Mutating a minibinder against a Segniliparus rotundus primase/polymerase

The starting design was a 63-residue minibinder set against the bifunctional DNA primase/polymerase of Segniliparus rotundus, possibly just one domain of that protein.

Target: MSHSAAPAYNEWVFCASCSARLPDSESARGRPRRFCSPKCRTRAWRERDGLPWELAKLDRWCRRVGKRPYTIDGRPASSADPGTWSSYAAASRSKFGHGVGVMLGDGLGCWDIDHCLQGGRLAPWARQALSLVGDPVFVERSLSGDGLHVFVRADPAPGWRQGGVEFSSSGHFIAVTGHAVSLDELARGAA

Starting binder: MAEEELEERRFELADGSTKTVPVPADLDEEFVKRAGALILAQRYGLSAEDQERLREQLEEEFR

Here is the predicted structure of the unmutated complex.
């Protein structure tokens, strides 16, 4: 049985697909091991954007034009209307717009942290901030490239903002870039 | 992530009660300005009103 609590997701002590614990992982050496089985690797390969199952399984996906959500058919989508959302697979196959994004909620939240990368490294304030965000599900560079989206498990709540940092866990659409990063590598400057 | 050293601090909440909140032992002034109260409030389940009280108390350390 996997442990009920895990260290930070970016350490990959758990299978990226099914969350099973990976005993004796060699993940810090060149090609990190991310999957407990070929079945889980194959499922992740089919998604190919490096997204964990926890995000890819959701039926909360939309296309986007910039940061605005659209249905897979190119009509405006709404965070208030689940009928405008799709599976990850359907959103990925659609050619409308610039890419995909996800509607936060149902246990999924996201930190949107602007201007936290300086020279490919976390700024000192950002290291302190990110040490406190808990066990991230997925971390990626934002559309601007100098910020981060840090996806976490969180109960739905109204969004919050301070300075260049925002947290949302309901009623909010966030672009998903697929530019996955490792917080440990950013902290060491090996971006 | 590299571990951040935390220390417990007591903060007065909006209703006059207190709560012990683990915070970084060596608070970064820019962290406090940009995100400190928000991240701590979300991490430890504080309301928006309590977040504002926390922000004021954290910023007092930096005048």
């Amino acid at each position: 049985m996997s442990h009920s609590a895990a260290p930070a997701y970016n350490e990959w002590v758990f299978c990226a697909s099914c969350s099973a614990r990976l005993p004796d992982s060699e993940s810090a050496r060149g090609r990190p091991r991310r999957f407990c089985s070929p079945k889980c690797r194959t499922r992740a390969w089919r998604e190919r954007d490096g997204l964990p199952w926890e995000l890819a399984k959701l039926d909360r996906w939309c296309r986007r034009v910039g940061k605005r959500p659209y249905t897979i058919d190119g009509r405006p989508a709404s965070s208030a209307d689940p009928g405008t959302w799709s599976s990850y697979a359907a959103a990925s196959r659609s050619k409308f717009g610039h890419g995909v994004g996800v509607m936060l909620g149902d246990g999924l939240g996201c930190w949107d942290i602007d201007h936290c990368l300086q020279g490919g490294r976390l700024a000192p304030w950002a290291r302190q901030a990110l040490s406190l965000v808990g066990d991230p599900v997925f971390v990626e560079r934002s559309l601007s490239g100098d910020g981060l989206h840090v996806f976490v498990r969180a109960d739905p709540a109204p969004g919050w903002r301070q300075g260049g940092v925002e947290f949302s866990s309901s009623g909010h659409f966030i672009a998903v870039t697929g530019h996955a990063v490792s917080l440990d590598e950013l902290a060491r400057g090996a971006a | 992530m590299a571990e951040e050293e935390l220390e417990e601090r007591r903060f007065e909440l909006a209703d006059g009660s207190t709560k012990t909140v683990p915070v970084p032992a060596d608070l970064d002034e820019e962290f406090v300005k940009r995100a400190g109260a928000l991240i701590l409030a979300q991490r430890y389940g504080l309301s928006a009103e309590d977040q504002e009280r926390l922000r004021e108390q954290l910023e007092e350390e930096f005048r």

The structures and binding effects described here were all computed, so however plausible, they remain predictions.

The binder's first helix and the loop before it lay along a target helix carrying W125, Q128, A129 and L132. Its second helix reached the target's strands at W111, W160, Q162, V165 and F167, while its third helix and N-terminus touched the edges of the site. Every mutation below is in the binder.

1. R34E reversed the charge of a first-helix residue that rested against the target's W125. What it did to predicted binding was leave it essentially as it was, and the starting design was retained. Glutamate still touched W125, probably because both side chains offer the ring a flexible aliphatic stem.

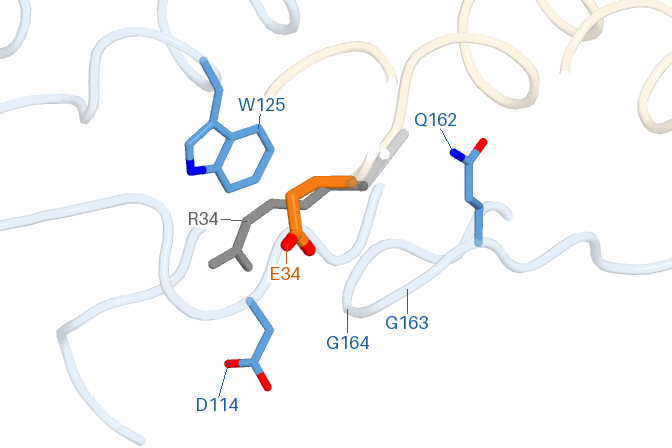
Binder mutation R34E near the target's W125, Q162 and G164, with the old side chain gray, the new one orange and target residues blue. In every panel, a dashed line is a polar contact in that particular model; only those that persist from model to model count as bonds in the text.

2. P24T replaced a strand proline touching the target's Q128 and L132, and K33T replaced a first-helix lysine whose backbone hydrogen-bonded to the target's Q162. The model suggested that the pair left affinity lower than before, so both were dropped. T33 kept the backbone bond, but T24 lost L132, and contacts shifted around the binder's N-terminus. Losing proline's rigidity or putting a β-branched residue in a helix could each have been responsible.

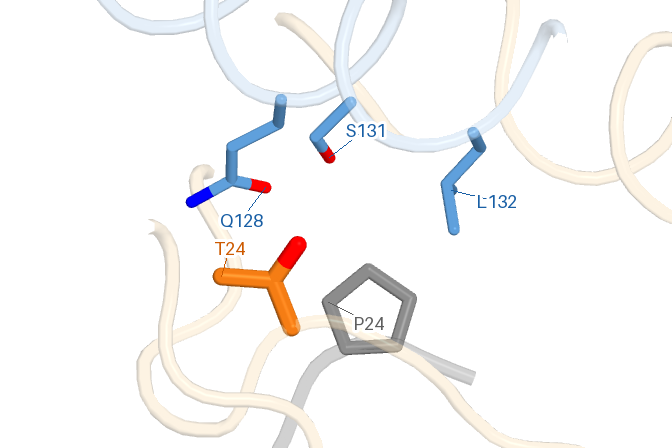
P24T beside the target's Q128, S131 and L132.

3. R34H put an imidazole in place of the arginine lying against the target's W125. The prediction: a worse binder, which was set aside. Histidine still touched W125, so the contacts did not explain the loss. Given that glutamate was tolerated, a short, rigid ring may simply suit this helical position less well.

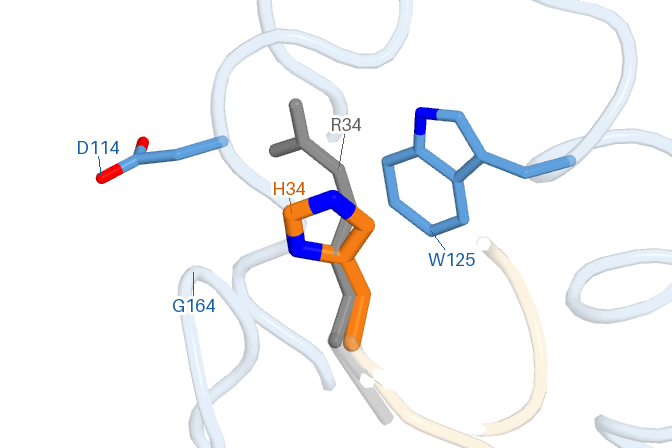
R34H with the target's D114, W125 and G164.

4. I39M changed a second-helix residue nestled against the target's W111, A129 and L132. The computed call was no real difference, and isoleucine stayed. Methionine held W111 and A129 but gave up L132, which the binder's L40 now touched. The patch seemed able to accommodate another hydrophobic shape without rewarding it.

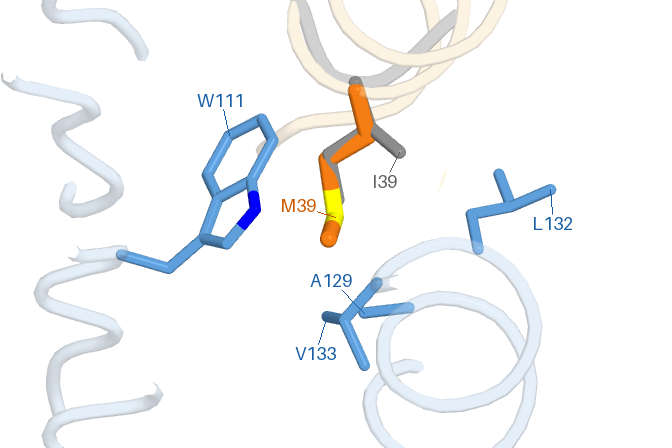
I39M among the target's W111, A129, L132 and V133.

5. L6K altered a first-strand leucine that only grazed the target's L132. What it did to modelled binding was strengthen it, making this the best design so far. Lysine lay against the target's S131 and L132 and hydrogen-bonded to S131, while the binder's E4 gained a salt bridge to the target's R127. A long side chain with a polar tip plausibly suited this rim better than leucine.

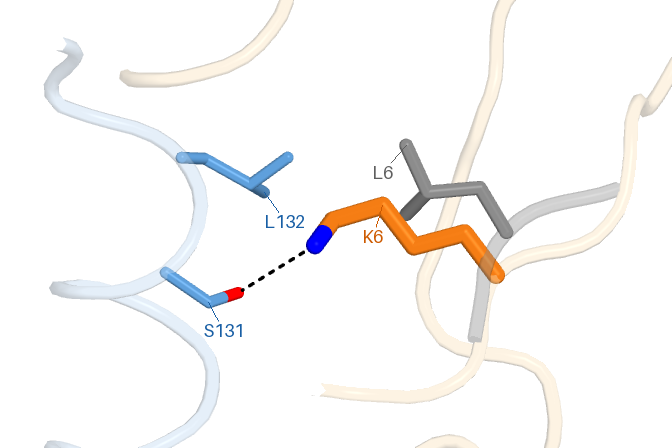
L6K next to the target's S131 and L132.

6. K6A removed that lysine's reach toward the target's S131 and L132, and L27M changed a loop residue that brushed the target's Q128. The model suggested that they left affinity about where it was, and neither was kept. A6 had no stable target contact, and M27 remained marginal. Unless methionine compensated, the earlier gain may have owed as much to removing leucine as to lysine's hydrogen bond.

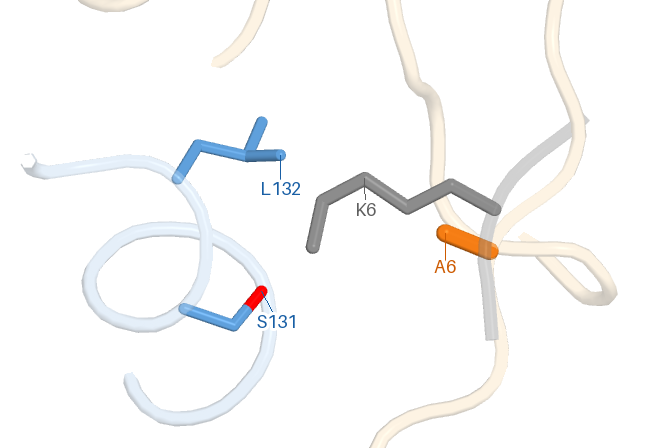
K6A with the target's S131 and L132.

7. Q42K changed a second-helix glutamine touching the target's W111 and F167, and A48R changed a third-helix alanine touching its W160. The prediction: a better binder, and both mutations joined L6K in the best design so far. K42 added W160 to its aromatic partners, while R48 lay against W160 and hydrogen-bonded to the target's G159 backbone. Long cationic side chains can cover aromatic faces and make cation–π interactions, which may explain the gain, though neither mutation was tested alone.

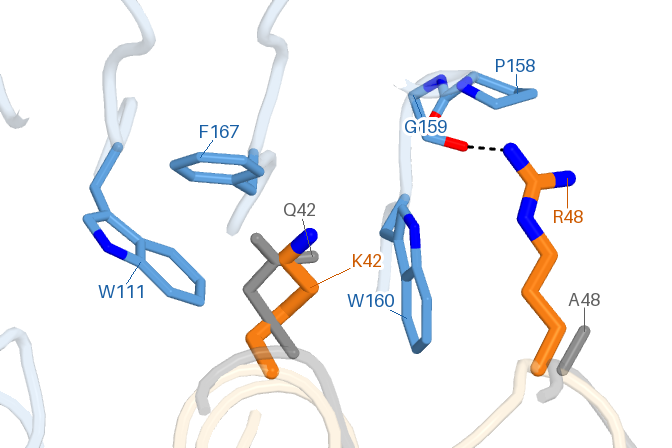
Q42K and A48R around the target's W111, G159, W160 and F167.

8. R34E was paired with R55Q. At this stage R34 touched the target's W125 and shared a backbone hydrogen bond with its G163, while R55, in the third helix, scarcely reached the target's Q162. The computed call was no appreciable difference, so both arginines stayed. E34 kept W125 and bonded to the backbone of G164 instead, and Q55 bonded to Q162. Such hydrogen bonds may merely replace ones made with water.

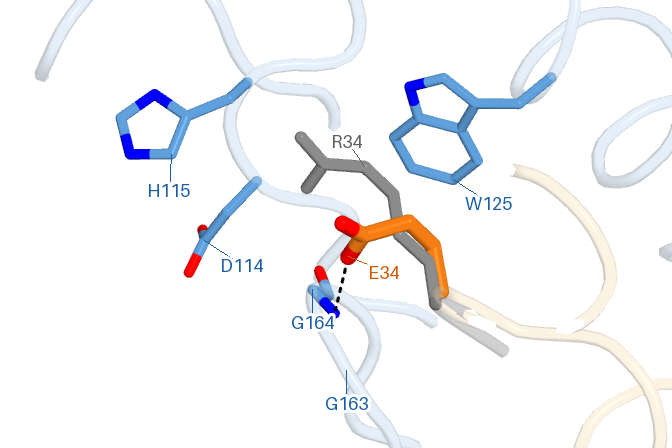
R34E near the target's W125, G163 and G164.

9. I39V trimmed the side chain facing the target's W111, A129 and L132, and Q51M replaced a third-helix glutamine that touched its W160 and hydrogen-bonded to its Q162. What they did to predicted binding was strengthen it, and both entered the best design so far. V39 kept the same partners, and M51 kept W160 without the hydrogen bond. The backbones of binder residues V32 and K33 regained their bonds to Q162. Valine may have allowed closer seating, or methionine may have been a better nonpolar partner for tryptophan.

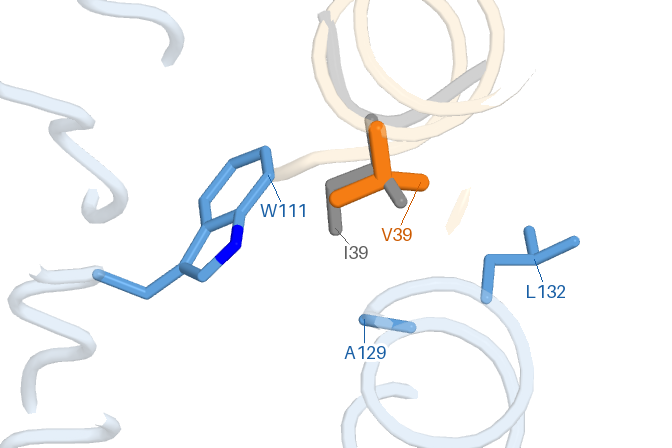
I39V against the target's W111, A129 and L132.

10. M1G removed a side chain touching the target's L122, R127, L130, L183 and A187, at a residue whose backbone bonded to its D184. With it came R34E, beside the target's W125. The model suggested that affinity stayed about where it was, and neither was adopted. G1 only brushed D184, and E34 kept W125 while again bonding to the target's G164. Since R34E alone had been neutral, the terminal methionine probably contributed less than its contacts implied, perhaps because chain ends are mobile.

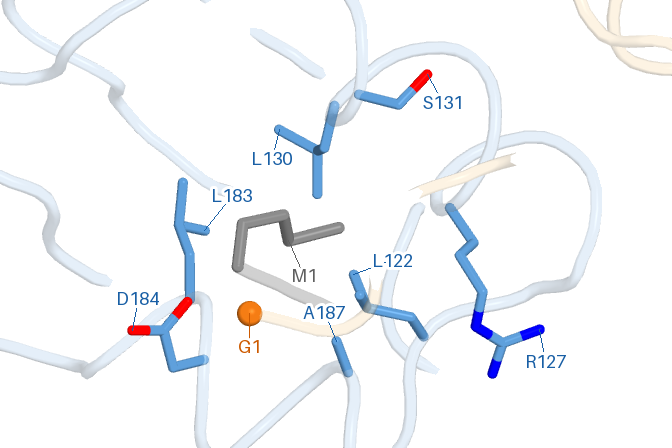
M1G with the target's L122, R127, L130, L183, D184 and A187.

11. A35H enlarged the alanine between the first two helices, which sat against the target's W125 and V165. The prediction: a far worse binder, and alanine was retained. Histidine touched the same residues, but the backbones of the binder's V32, K33 and A37 all lost their hydrogen bonds to the target's Q162. The ring most likely did not fit and pushed the turn away from that glutamine.

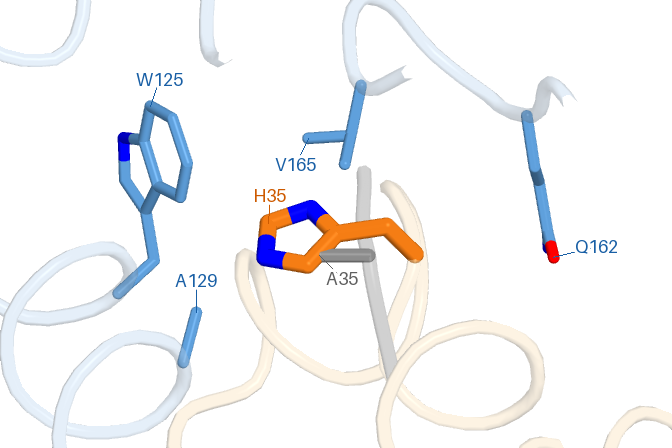
A35H among the target's W125, A129, Q162 and V165.

12. F31N replaced the first-helix phenylalanine lying across the target's W125, Q128, A129 and L132, and R34Q changed the nearby arginine against W125. The computed call was much worse, and both were discarded. N31 lost L132 but kept its other partners, while Q34 kept W125 and bonded to the target's G164 backbone. I suspect the small amide was a poor substitute for an aromatic ring on this largely nonpolar patch, although a cost from R34Q cannot be excluded.

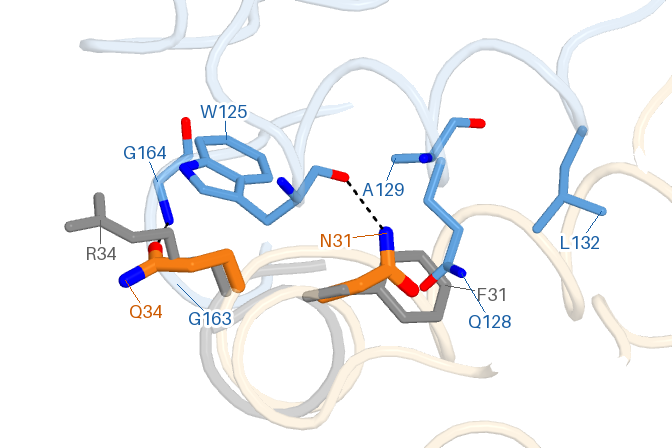
F31N and R34Q with the target's W125, Q128, A129, L132 and G164.

13. A2I and E4V changed the N-terminal loop, where A2 made a backbone hydrogen bond to the target's D184, and E4 touched its Q128 and S131 and bonded to Q128. What the pair did to modelled binding was strengthen it, giving a new best design so far. I2 settled against the target's L130, S131, L183 and A187, taking over L130 and A187 from the binder's M1. V4 still touched Q128 and S131, without the hydrogen bond. Better burial of nonpolar surface is a likely reason, though the credit cannot be divided.

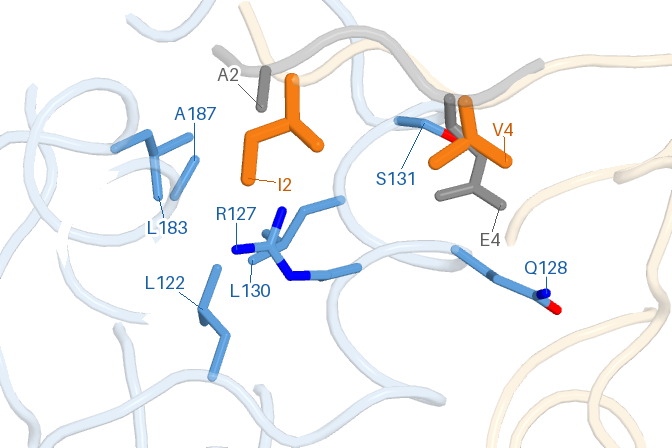
A2I and E4V beside the target's Q128, L130, S131, L183 and A187.

14. R48Y and R55Y placed tyrosines on the third helix. R48 had touched the target's W160 and bonded to its G159 backbone, whereas R55 had only skimmed its Q162. The model suggested that affinity remained much as before, so the arginines stayed. Y48 kept W160 but lost the bond, and Y55 leaned on Q162. The two effects may have cancelled, or both may have been small.

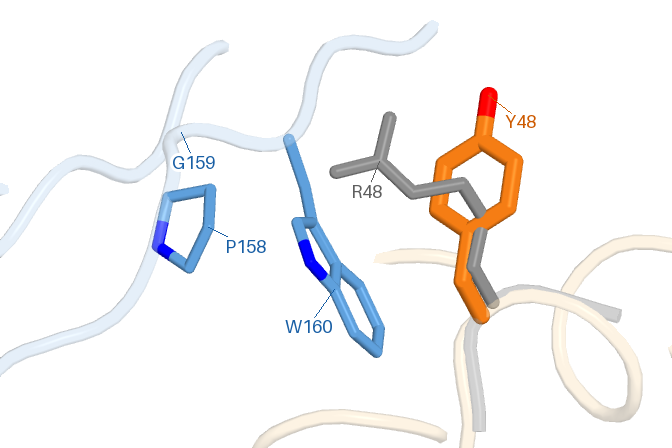
R48Y near the target's P158, G159 and W160.

15. A41K lengthened a second-helix alanine touching the target's W160. The prediction: a worse binder, which was not carried forward. K41 still touched W160, but the binder's K42 lost that ring, R48 lost its bond to the target's G159, and V39 lost the target's A129. The extra bulk probably crowded neighbors already arranged around the tryptophan.

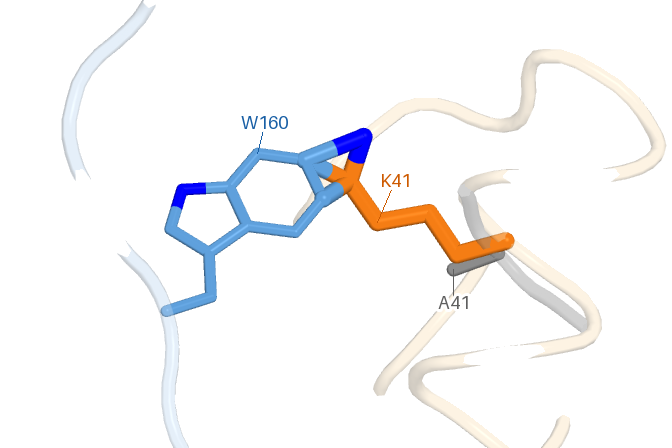
A41K against the target's W160.

16. A37R changed a second-helix alanine whose backbone hydrogen-bonded to the target's Q162. The computed call was worse, and alanine stayed. Arginine kept the bond and added side-chain contact with Q162, while the binder's G36 also bonded to Q162 and its L38 reached the target's E166. These gains did not explain the result, though repulsion from the target's nearby R161 is one possibility.

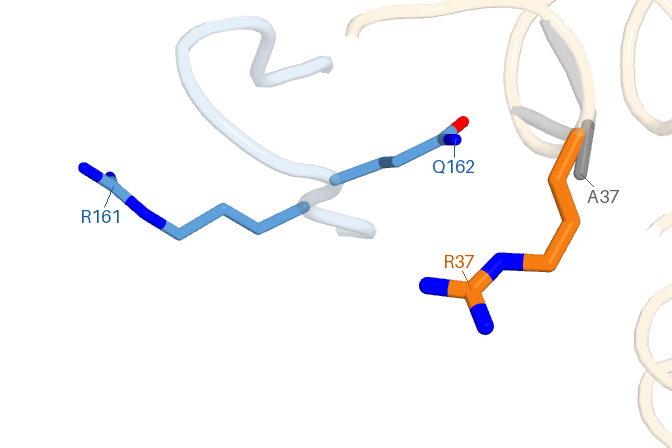
A37R beside the target's R161 and Q162.

The best design overall was mutant 13, carrying A2I, E4V, L6K, I39V, Q42K, A48R and Q51M. It was predicted to bind far better than the starting design, with a confidently modelled interface.

Final binder: MIEVEKEERRFELADGSTKTVPVPADLDEEFVKRAGALVLAKRYGLSREDMERLREQLEEEFR

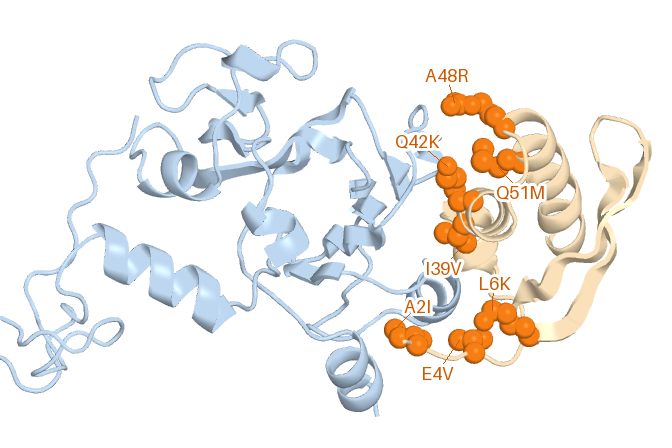
The final complex, with the target pale blue, the binder pale orange and side chains that differ from the start shown as orange spheres.

For this target, the predictions favor a hydrophobic center: an aromatic residue at binder position 31 against the target's W125 and L132, and an aliphatic one at 39 facing its W111 and A129. The binder's L38, never mutated, also sat centrally, spanning the target's W111, W160 and V165. Binder position 35 should stay small, apparently so that the surrounding backbone can hydrogen-bond to the target's Q162.

Around that center, the favored designs placed long side chains at binder positions 42, 48 and 51 against the target's W160, with lysine, arginine and methionine as the retained set. They also had branched nonpolar residues at 2 and 4, with I2 meeting the target's L130 and L183, and lysine in place of leucine at 6. Binder positions 1 and 55 seemed to matter little, and 34 accepted either charge.

The predictions argue against histidine at binder positions 34 or 35, long basic residues at 37 or 41, threonines at 24 and 33 together, and probably a small polar residue at 31. Added contacts alone were a poor guide to predicted affinity.